Side-chain choices in a minibinder against a bacterial CBS domain protein

The starting design is a 63-residue minibinder that lays two helices against its target, a bacterial CBS domain protein. All structures and binding outcomes here come from computational prediction, not measurement.

Target sequence: MTISKILSQKGTAVHTARSTMTVEEAIKTMWELEISALVICDDGRRIDGIVSDRGIIRALASQGTEIMGRPIADIMTREVITCRPTDRINDIMAQMTERRIRHFPVVDGEGMLMALVSIGDVVKHRIDQIANDAEHMREYITNAR

Starting binder sequence: SLELIAAYLVQAARFFARWYELRKEEGSEDGKKLMEDYDEMFKNLQAALDGNPELKAIYERLQ

Predicted starting complex, target first:
Amino acid sequence: MTISKILSQKGTAVHTARSTMTVEEAIKTMWELEISALVICDDGRRIDGIVSDRGIIRALASQGTEIMGRPIADIMTREVITCRPTDRINDIMAQMTERRIRHFPVVDGEGMLMALVSIGDVVKHRIDQIANDAEHMREYITNAR
Amino acid sequence: SLELIAAYLVQAARFFARWYELRKEEGSEDGKKLMEDYDEMFKNLQAALDGNPELKAIYERLQ
């Protein structure tokens, strides 16, 4: 199973922002949309960074609420690790745990943003697959006798 | 706009807690890294709240 499977189920919509968006605007956006990350793309194609609720919470812990008026570029993660639609879900899950990453932007062959996969998407897929496997096992046992 | 920040933090805390429960139920051998990561996130959340008593009071009311 590859990342393409997750994308076929959740869609490829991804929420982006410009690096000049303020922290307060990012918080409002993430709260209203009930999302845990924004991908920063100043030109709408290349990934300049990512900001997540983990990063915002860390910044609030270290700098206090004074950061609310500052641009998100001041707190975003600039070295963004990405994946491809052809990557295996289990490999991405392992990297999320090992690297402590909650969000993987999905890029095309040119390295341009096409989607975002979260830890929640990956875990949901795994749980749904386990439930489906249990249903097929039940059907197999029932049909055998 | 402390209300907005507090509401956002409640939402974020709920996402972290749900993620942790789902990963724990999955039975992954990475449980120690999950616990360290979860602990770090909640340590930072607590530090953010402790640094602003008014924010903390609003956060606790919204839970």

On the binder's first helix, Leu4, Ala7 and Tyr8 gather around target Trp31, Phe16 lies against target Asp53, Arg54 and Ile57, and Trp19 meets target Arg102 and Ile119. The second helix offers acidic side chains to target Arg54, Arg100 and Arg102. Every mutation below is in the binder, and each design is built on and compared with the best so far, called the working design.

Problem 1. What does Tyr8→Met + Leu22→Ile do to the starting design? Solution. Predicted affinity decreases sharply. Tyr8 touches target Ile27, Met30, Trp31, Asp53 and Ile56, whereas methionine keeps only the two isoleucines. Binder Gln11 loses its hydrogen bond to the target Met30 backbone, and position 22 shifts from target Val123 to Ile127. The missing ring is a plausible cause, though either mutation could contribute.

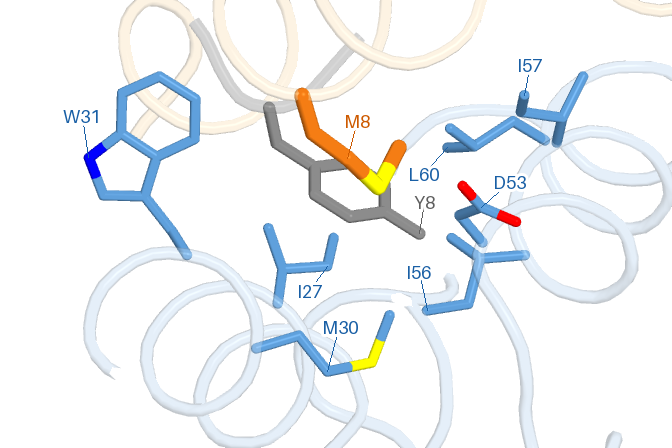
Tyr8→Met, with the old side chain gray, the new one orange, and target residues including Ile27, Trp31 and Ile56 blue. Throughout, dashed lines are the polar contacts of just the one model drawn; the text counts only contacts that most of the models share.

Problem 2. How does Ala7→Gly + Leu22→Ala fare? Solution. Predicted affinity decreases. Gly7 only grazes target Trp31, where alanine rested, and Ala22 loses hold of target Val123. Both mutations remove nonpolar surface, and glycine may also loosen the helix.

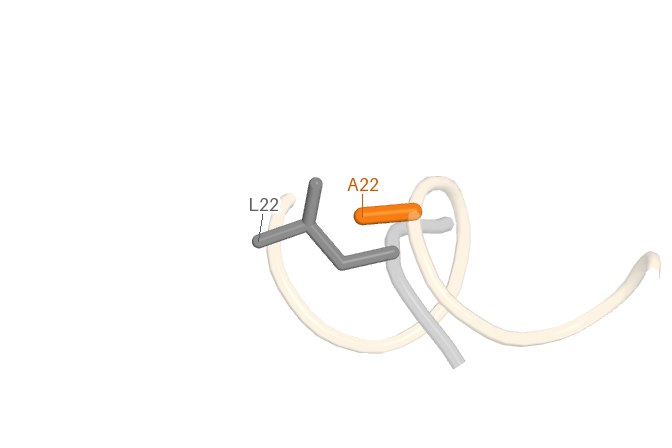
Leu22→Ala, with the old binder overlaid on the new pose and no target residue near enough to draw.

Problem 3. What follows from Tyr8→Thr alone? Solution. There is a large decrease in predicted affinity, and the binder can no longer be placed reliably. Threonine is probably too short to cover the patch around target Ile27, Met30 and Ile56, and its branched side chain suits helices poorly.

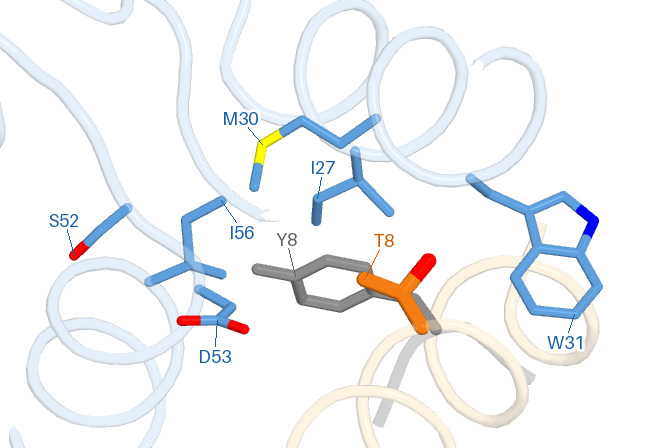
Tyr8→Thr beside target Ile27, Met30, Trp31, Asp53 and Ile56.

Problem 4. Does Leu4→Ile make a difference? Solution. Predicted affinity is about unchanged. Leucine rests on target Ile27, Lys28 and Trp31, while isoleucine merely brushes Ile27, suggesting that close packing at this end of the helix is dispensable. The starting sequence remains the working design.

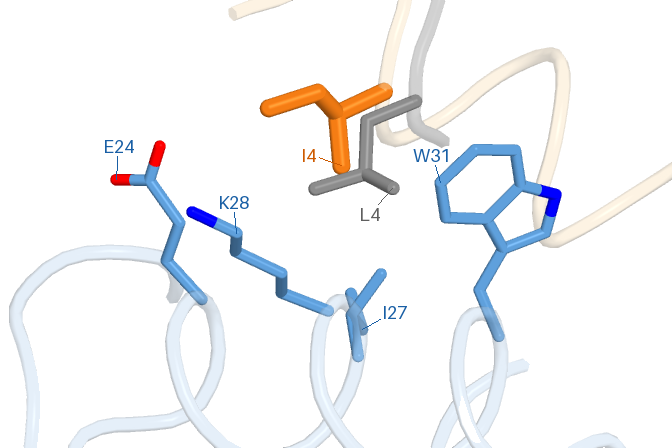
Leu4→Ile near target Glu24, Ile27, Lys28 and Trp31.

Problem 5. What is the effect of Leu9→Ile + Asn44→Glu? Solution. Predicted affinity increases, and both mutations enter the working design. Position 9 touches target Ile57 either way. On the second helix, Asn44 lay against target Arg58 and Ala61, whereas Glu44 forms salt bridges with target Arg54 and Arg58. Charge pairing is the likelier explanation, although this design does not isolate it.

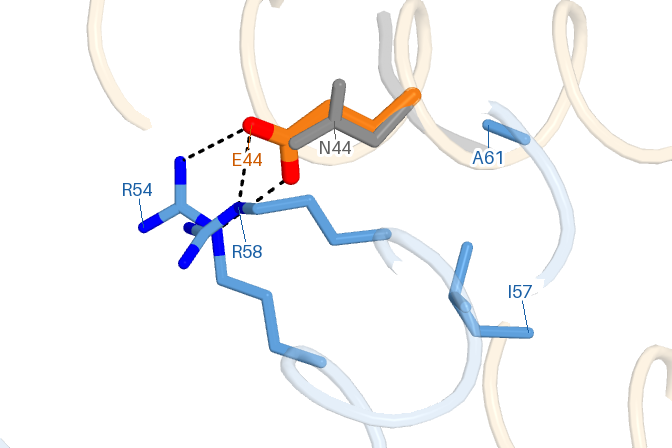
Asn44→Glu with target Arg54, Ile57, Arg58 and Ala61.

Problem 6. How does the working design respond to Ala7→Glu + Phe16→Tyr? Solution. Its predicted affinity decreases steeply. Position 7 still meets target Trp31, while position 16 keeps target Asp53 but loses Arg54, and binder Ile9 leaves target Ile57. Partly burying a new charge or hydroxyl may be costly, but the two effects cannot be separated.

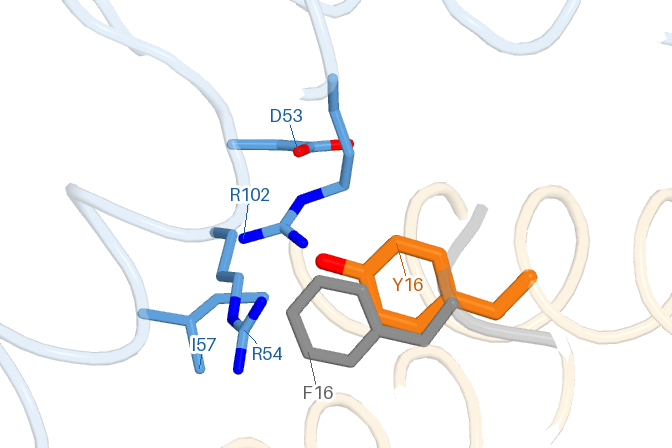
Phe16→Tyr among target Asp53, Arg54, Ile57 and Arg102.

Problem 7. What happens with Tyr8→Phe? Solution. Predicted affinity increases, so Phe8 is carried forward. The ring loses target Trp31 but keeps Ile27, Met30, Asp53 and Ile56, and binder Phe16 and Leu45 now reach target Ile57. This largely nonpolar pocket seems to prefer a ring with no hydroxyl to strip of water.

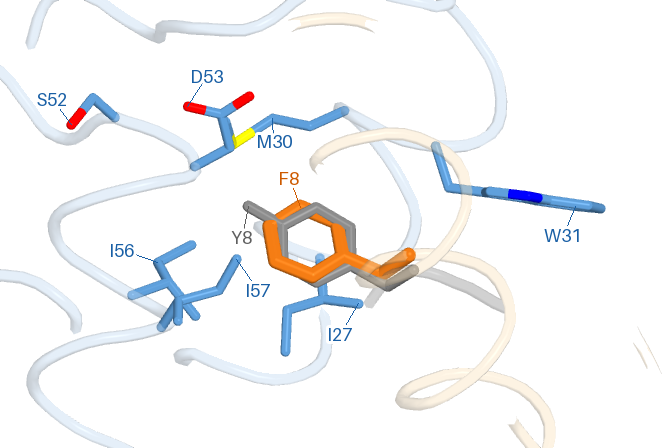
Tyr8→Phe amid target Ile27, Met30, Trp31, Asp53 and Ile56.

Problem 8. Where does Phe16→Trp + Trp19→Asp lead? Solution. The pair increases predicted affinity and joins the working design. Trp16 retains target Arg54 and Ile57, gives up Arg102, and hydrogen-bonds to target Asp53, which a phenylalanine ring cannot do. Asp19 only skims target Arg102 and Ile119, where tryptophan packed, but its charge may suit the arginine-rich surroundings. Either mutation could be responsible.

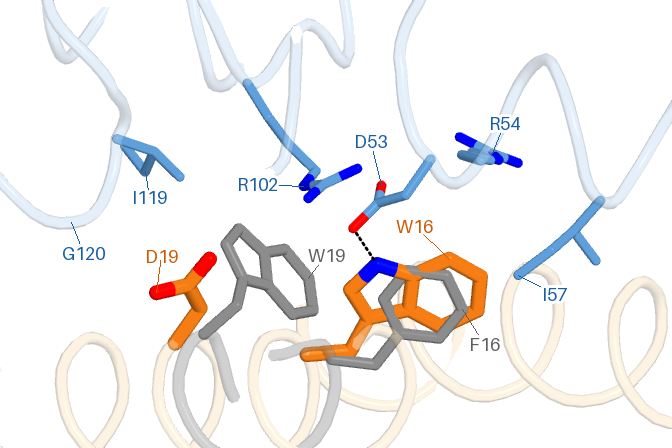
Phe16→Trp + Trp19→Asp with target Asp53, Arg54, Ile57, Arg102 and Ile119.

Problem 9. What does the reversal Ile9→Leu do? Solution. Predicted affinity holds roughly steady, and Ile9 stays. Both isomers give target Ile57 a nonpolar partner. Their equivalence here points to Glu44 as the source of the gain in design 5.

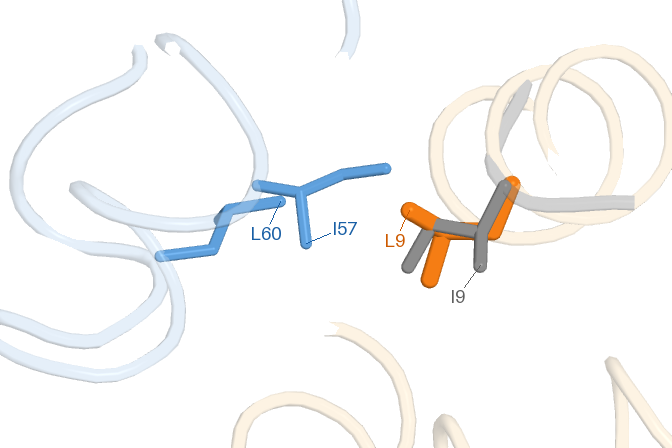
Ile9→Leu beside target Ile57 and Leu60.

Problem 10. What comes of Ile9→Lys + Glu44→Lys? Solution. Predicted affinity decreases greatly, and no dependable binding arrangement emerges. The old contacts suggest two reasons: Lys9 would bring a charge to nonpolar target Ile57, and Lys44 would replace the salt bridges to target Arg54 and Arg58 with repulsion.

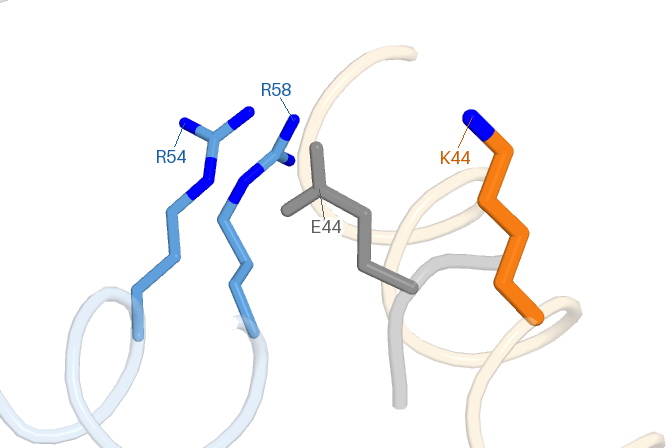
Glu44→Lys with target Arg54 and Arg58.

Problem 11. How does Phe15→Arg + Asp37→Glu compare? Solution. Predicted affinity is much the same, and neither mutation is kept. Position 15 trades packing against target Glu34 and Ile35 for a salt bridge to target Asp53, while position 37 switches its bridge from target Arg100 to Arg102. The gains and losses may cancel.

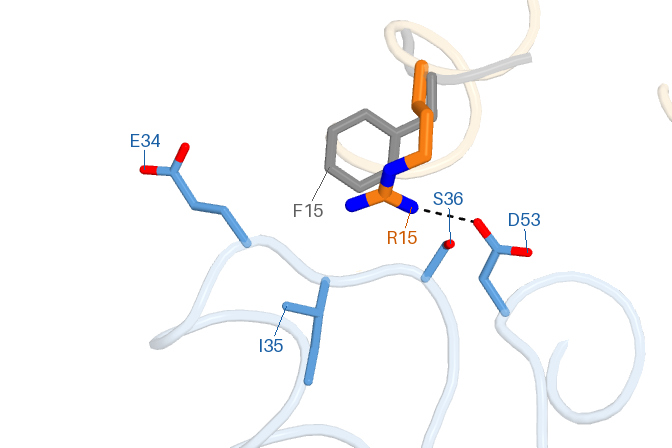
Phe15→Arg near target Glu34, Ile35, Ser36 and Asp53.

Problem 12. What results from Gln11→Leu + Asp19→Tyr? Solution. The result is a decrease in predicted affinity. Leu11 still lies against target Trp31 and Glu34 but cannot hydrogen-bond to the target Met30 backbone. Tyr19 gains packing with target Ile119 while removing a negative charge near target Arg102. Either polar loss could matter.

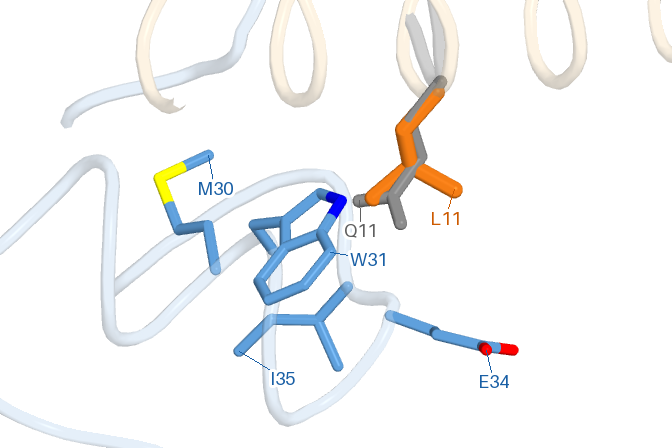
Gln11→Leu beside target Met30, Trp31, Glu34 and Ile35.

Problem 13. Does Glu25→Tyr change anything? Solution. It decreases predicted affinity. Glu25, late in the first helix, leans on target Ile127, whereas tyrosine finds no lasting partner. Binder Glu29 also loses its hydrogen bond to target Thr97. The ring apparently offers nothing to replace these contacts.

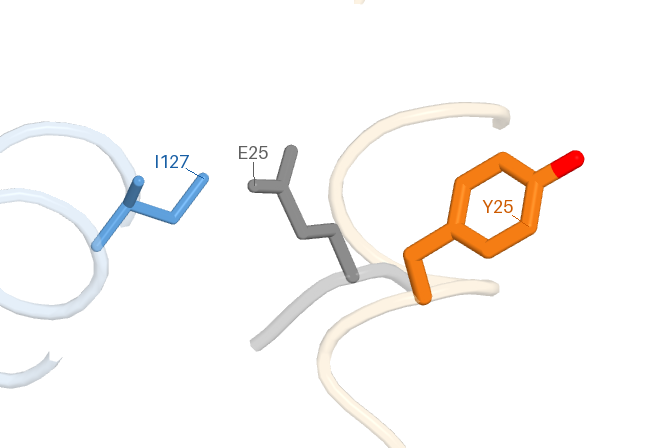
Glu25→Tyr with target Ile127.

Problem 14. What about Ala7→Met + Glu40→Asn? Solution. Predicted affinity hardly moves, so the working design stands. Met7 meets target Trp31 as alanine did, and Asn40 gives up the salt bridge to target Arg100, barely reaching target Arg54. That bridge may be worth little, or methionine may offset its loss.

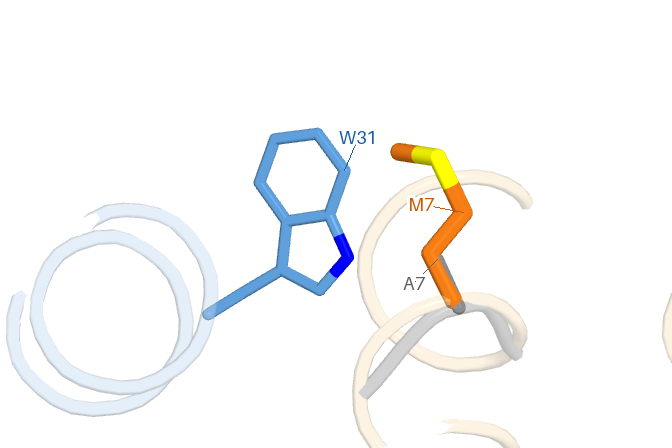
Ala7→Met against target Trp31.

Problem 15. What does the reversal Trp16→Phe show? Solution. Predicted affinity stays about level, and Trp16 is retained. Phenylalanine loses the hydrogen bond to target Asp53 but still covers target Arg54 and Ile57, while binder Asp19 gains a salt bridge to target Arg102. Either ring serves, which suggests that design 8 owes more to Trp19→Asp.

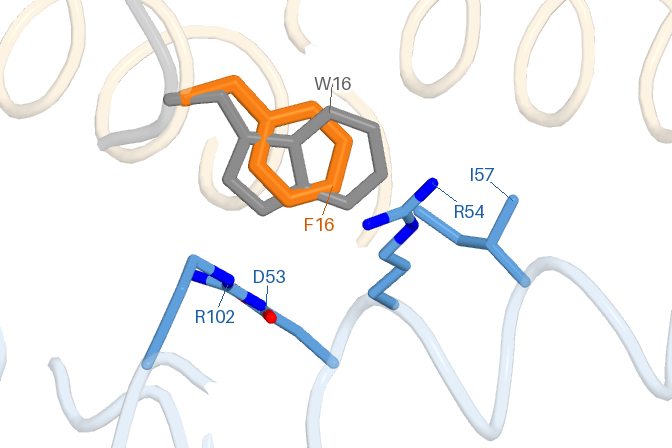
Trp16→Phe among target Asp53, Arg54, Ile57 and Arg102.

Problem 16. How does Phe8→Ile + Glu25→Arg turn out? Solution. Predicted affinity decreases. Ile8 touches target Ile27, Met30 and Trp31 but misses Asp53 and Ile56, and Arg25 has only slight contact with target Ile127. A poorly filled pocket would agree with the other nonaromatic residues at position 8, though position 25 may share the blame.

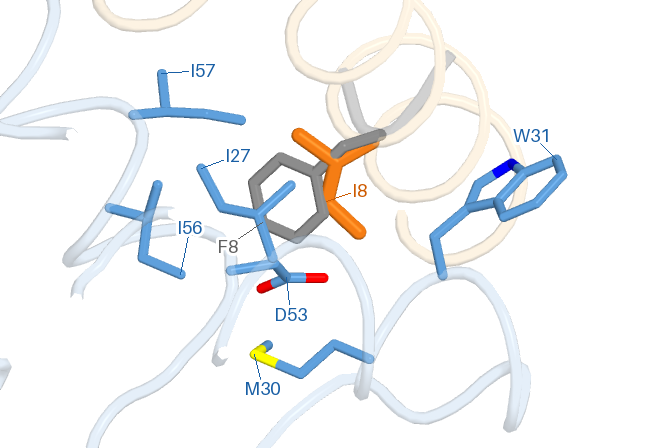
Phe8→Ile amid target Ile27, Met30, Trp31, Asp53 and Ile56.

Problem 17. What is the outcome of Gln11→Met + Arg23→Ala? Solution. Predicted affinity is essentially unchanged, and the pair is set aside. Met11 keeps target Trp31 and Glu34 without the backbone hydrogen bond, and Ala23 sheds most of the contact with target Ile119 and Val123. Neither interaction appears essential, although new ones, such as binder Asp37 pairing with target Arg54, may compensate.

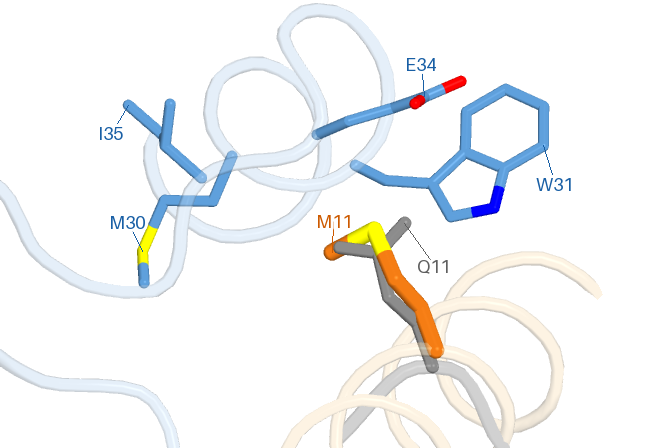
Gln11→Met beside target Met30, Trp31, Glu34 and Ile35.

Problem 18. What does Ala7→Ile + Asp19→Arg bring? Solution. It brings a decrease in predicted affinity. Position 7 stays on target Trp31, though binder Leu4 loses that contact. Arg19, like the aspartate, touches the target only lightly, now at Ser36, Ser118 and Gly120. The contacts explain little, but a positive charge near target Arg102 may be unfavorable.

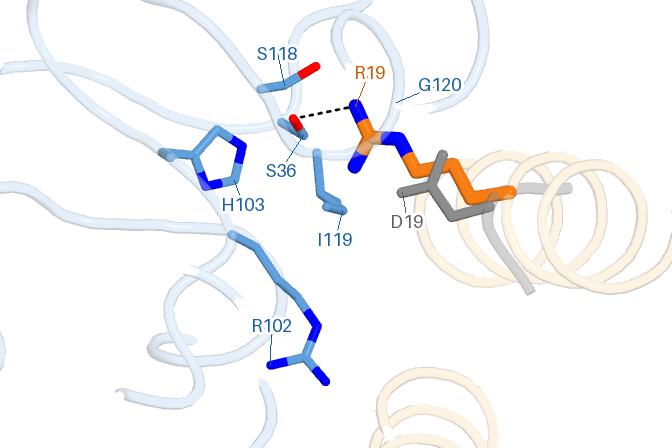
Asp19→Arg near target Ser36, Arg102, Ser118 and Gly120.

The best overall is design 8, which carries Tyr8→Phe + Leu9→Ile + Phe16→Trp + Trp19→Asp + Asn44→Glu. Its predicted affinity is far above that of the starting design, and its interface is modelled with confidence.

Final binder sequence: SLELIAAFIVQAARFWARDYELRKEEGSEDGKKLMEDYDEMFKELQAALDGNPELKAIYERLQ

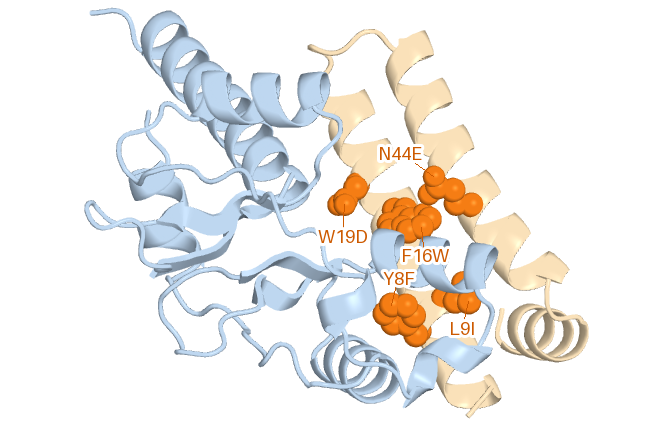
The final complex, with the target pale blue, the binder pale orange, and side chains that differ from the start as orange spheres.

The predictions favor a binder with a nonpolar core on its first helix. Position 8 does best with phenylalanine, which reaches target Ile27, Met30, Asp53 and Ile56. Position 9 takes leucine or isoleucine against target Ile57, and position 16 takes phenylalanine or tryptophan over target Arg54 and Ile57. Beside this core, they favor acids facing the target's arginines: binder Glu44 at target Arg54 and Arg58, and probably binder Asp19 near target Arg102. Binder positions 4, 15, 23 and 40 appear more forgiving.

The predictions argue against nonaromatic residues at position 8 and tyrosine at 25. On the less certain evidence of paired mutations, they also disfavor positive charge at 9, 19 or 44, glycine or glutamate at 7, and tyrosine at 16.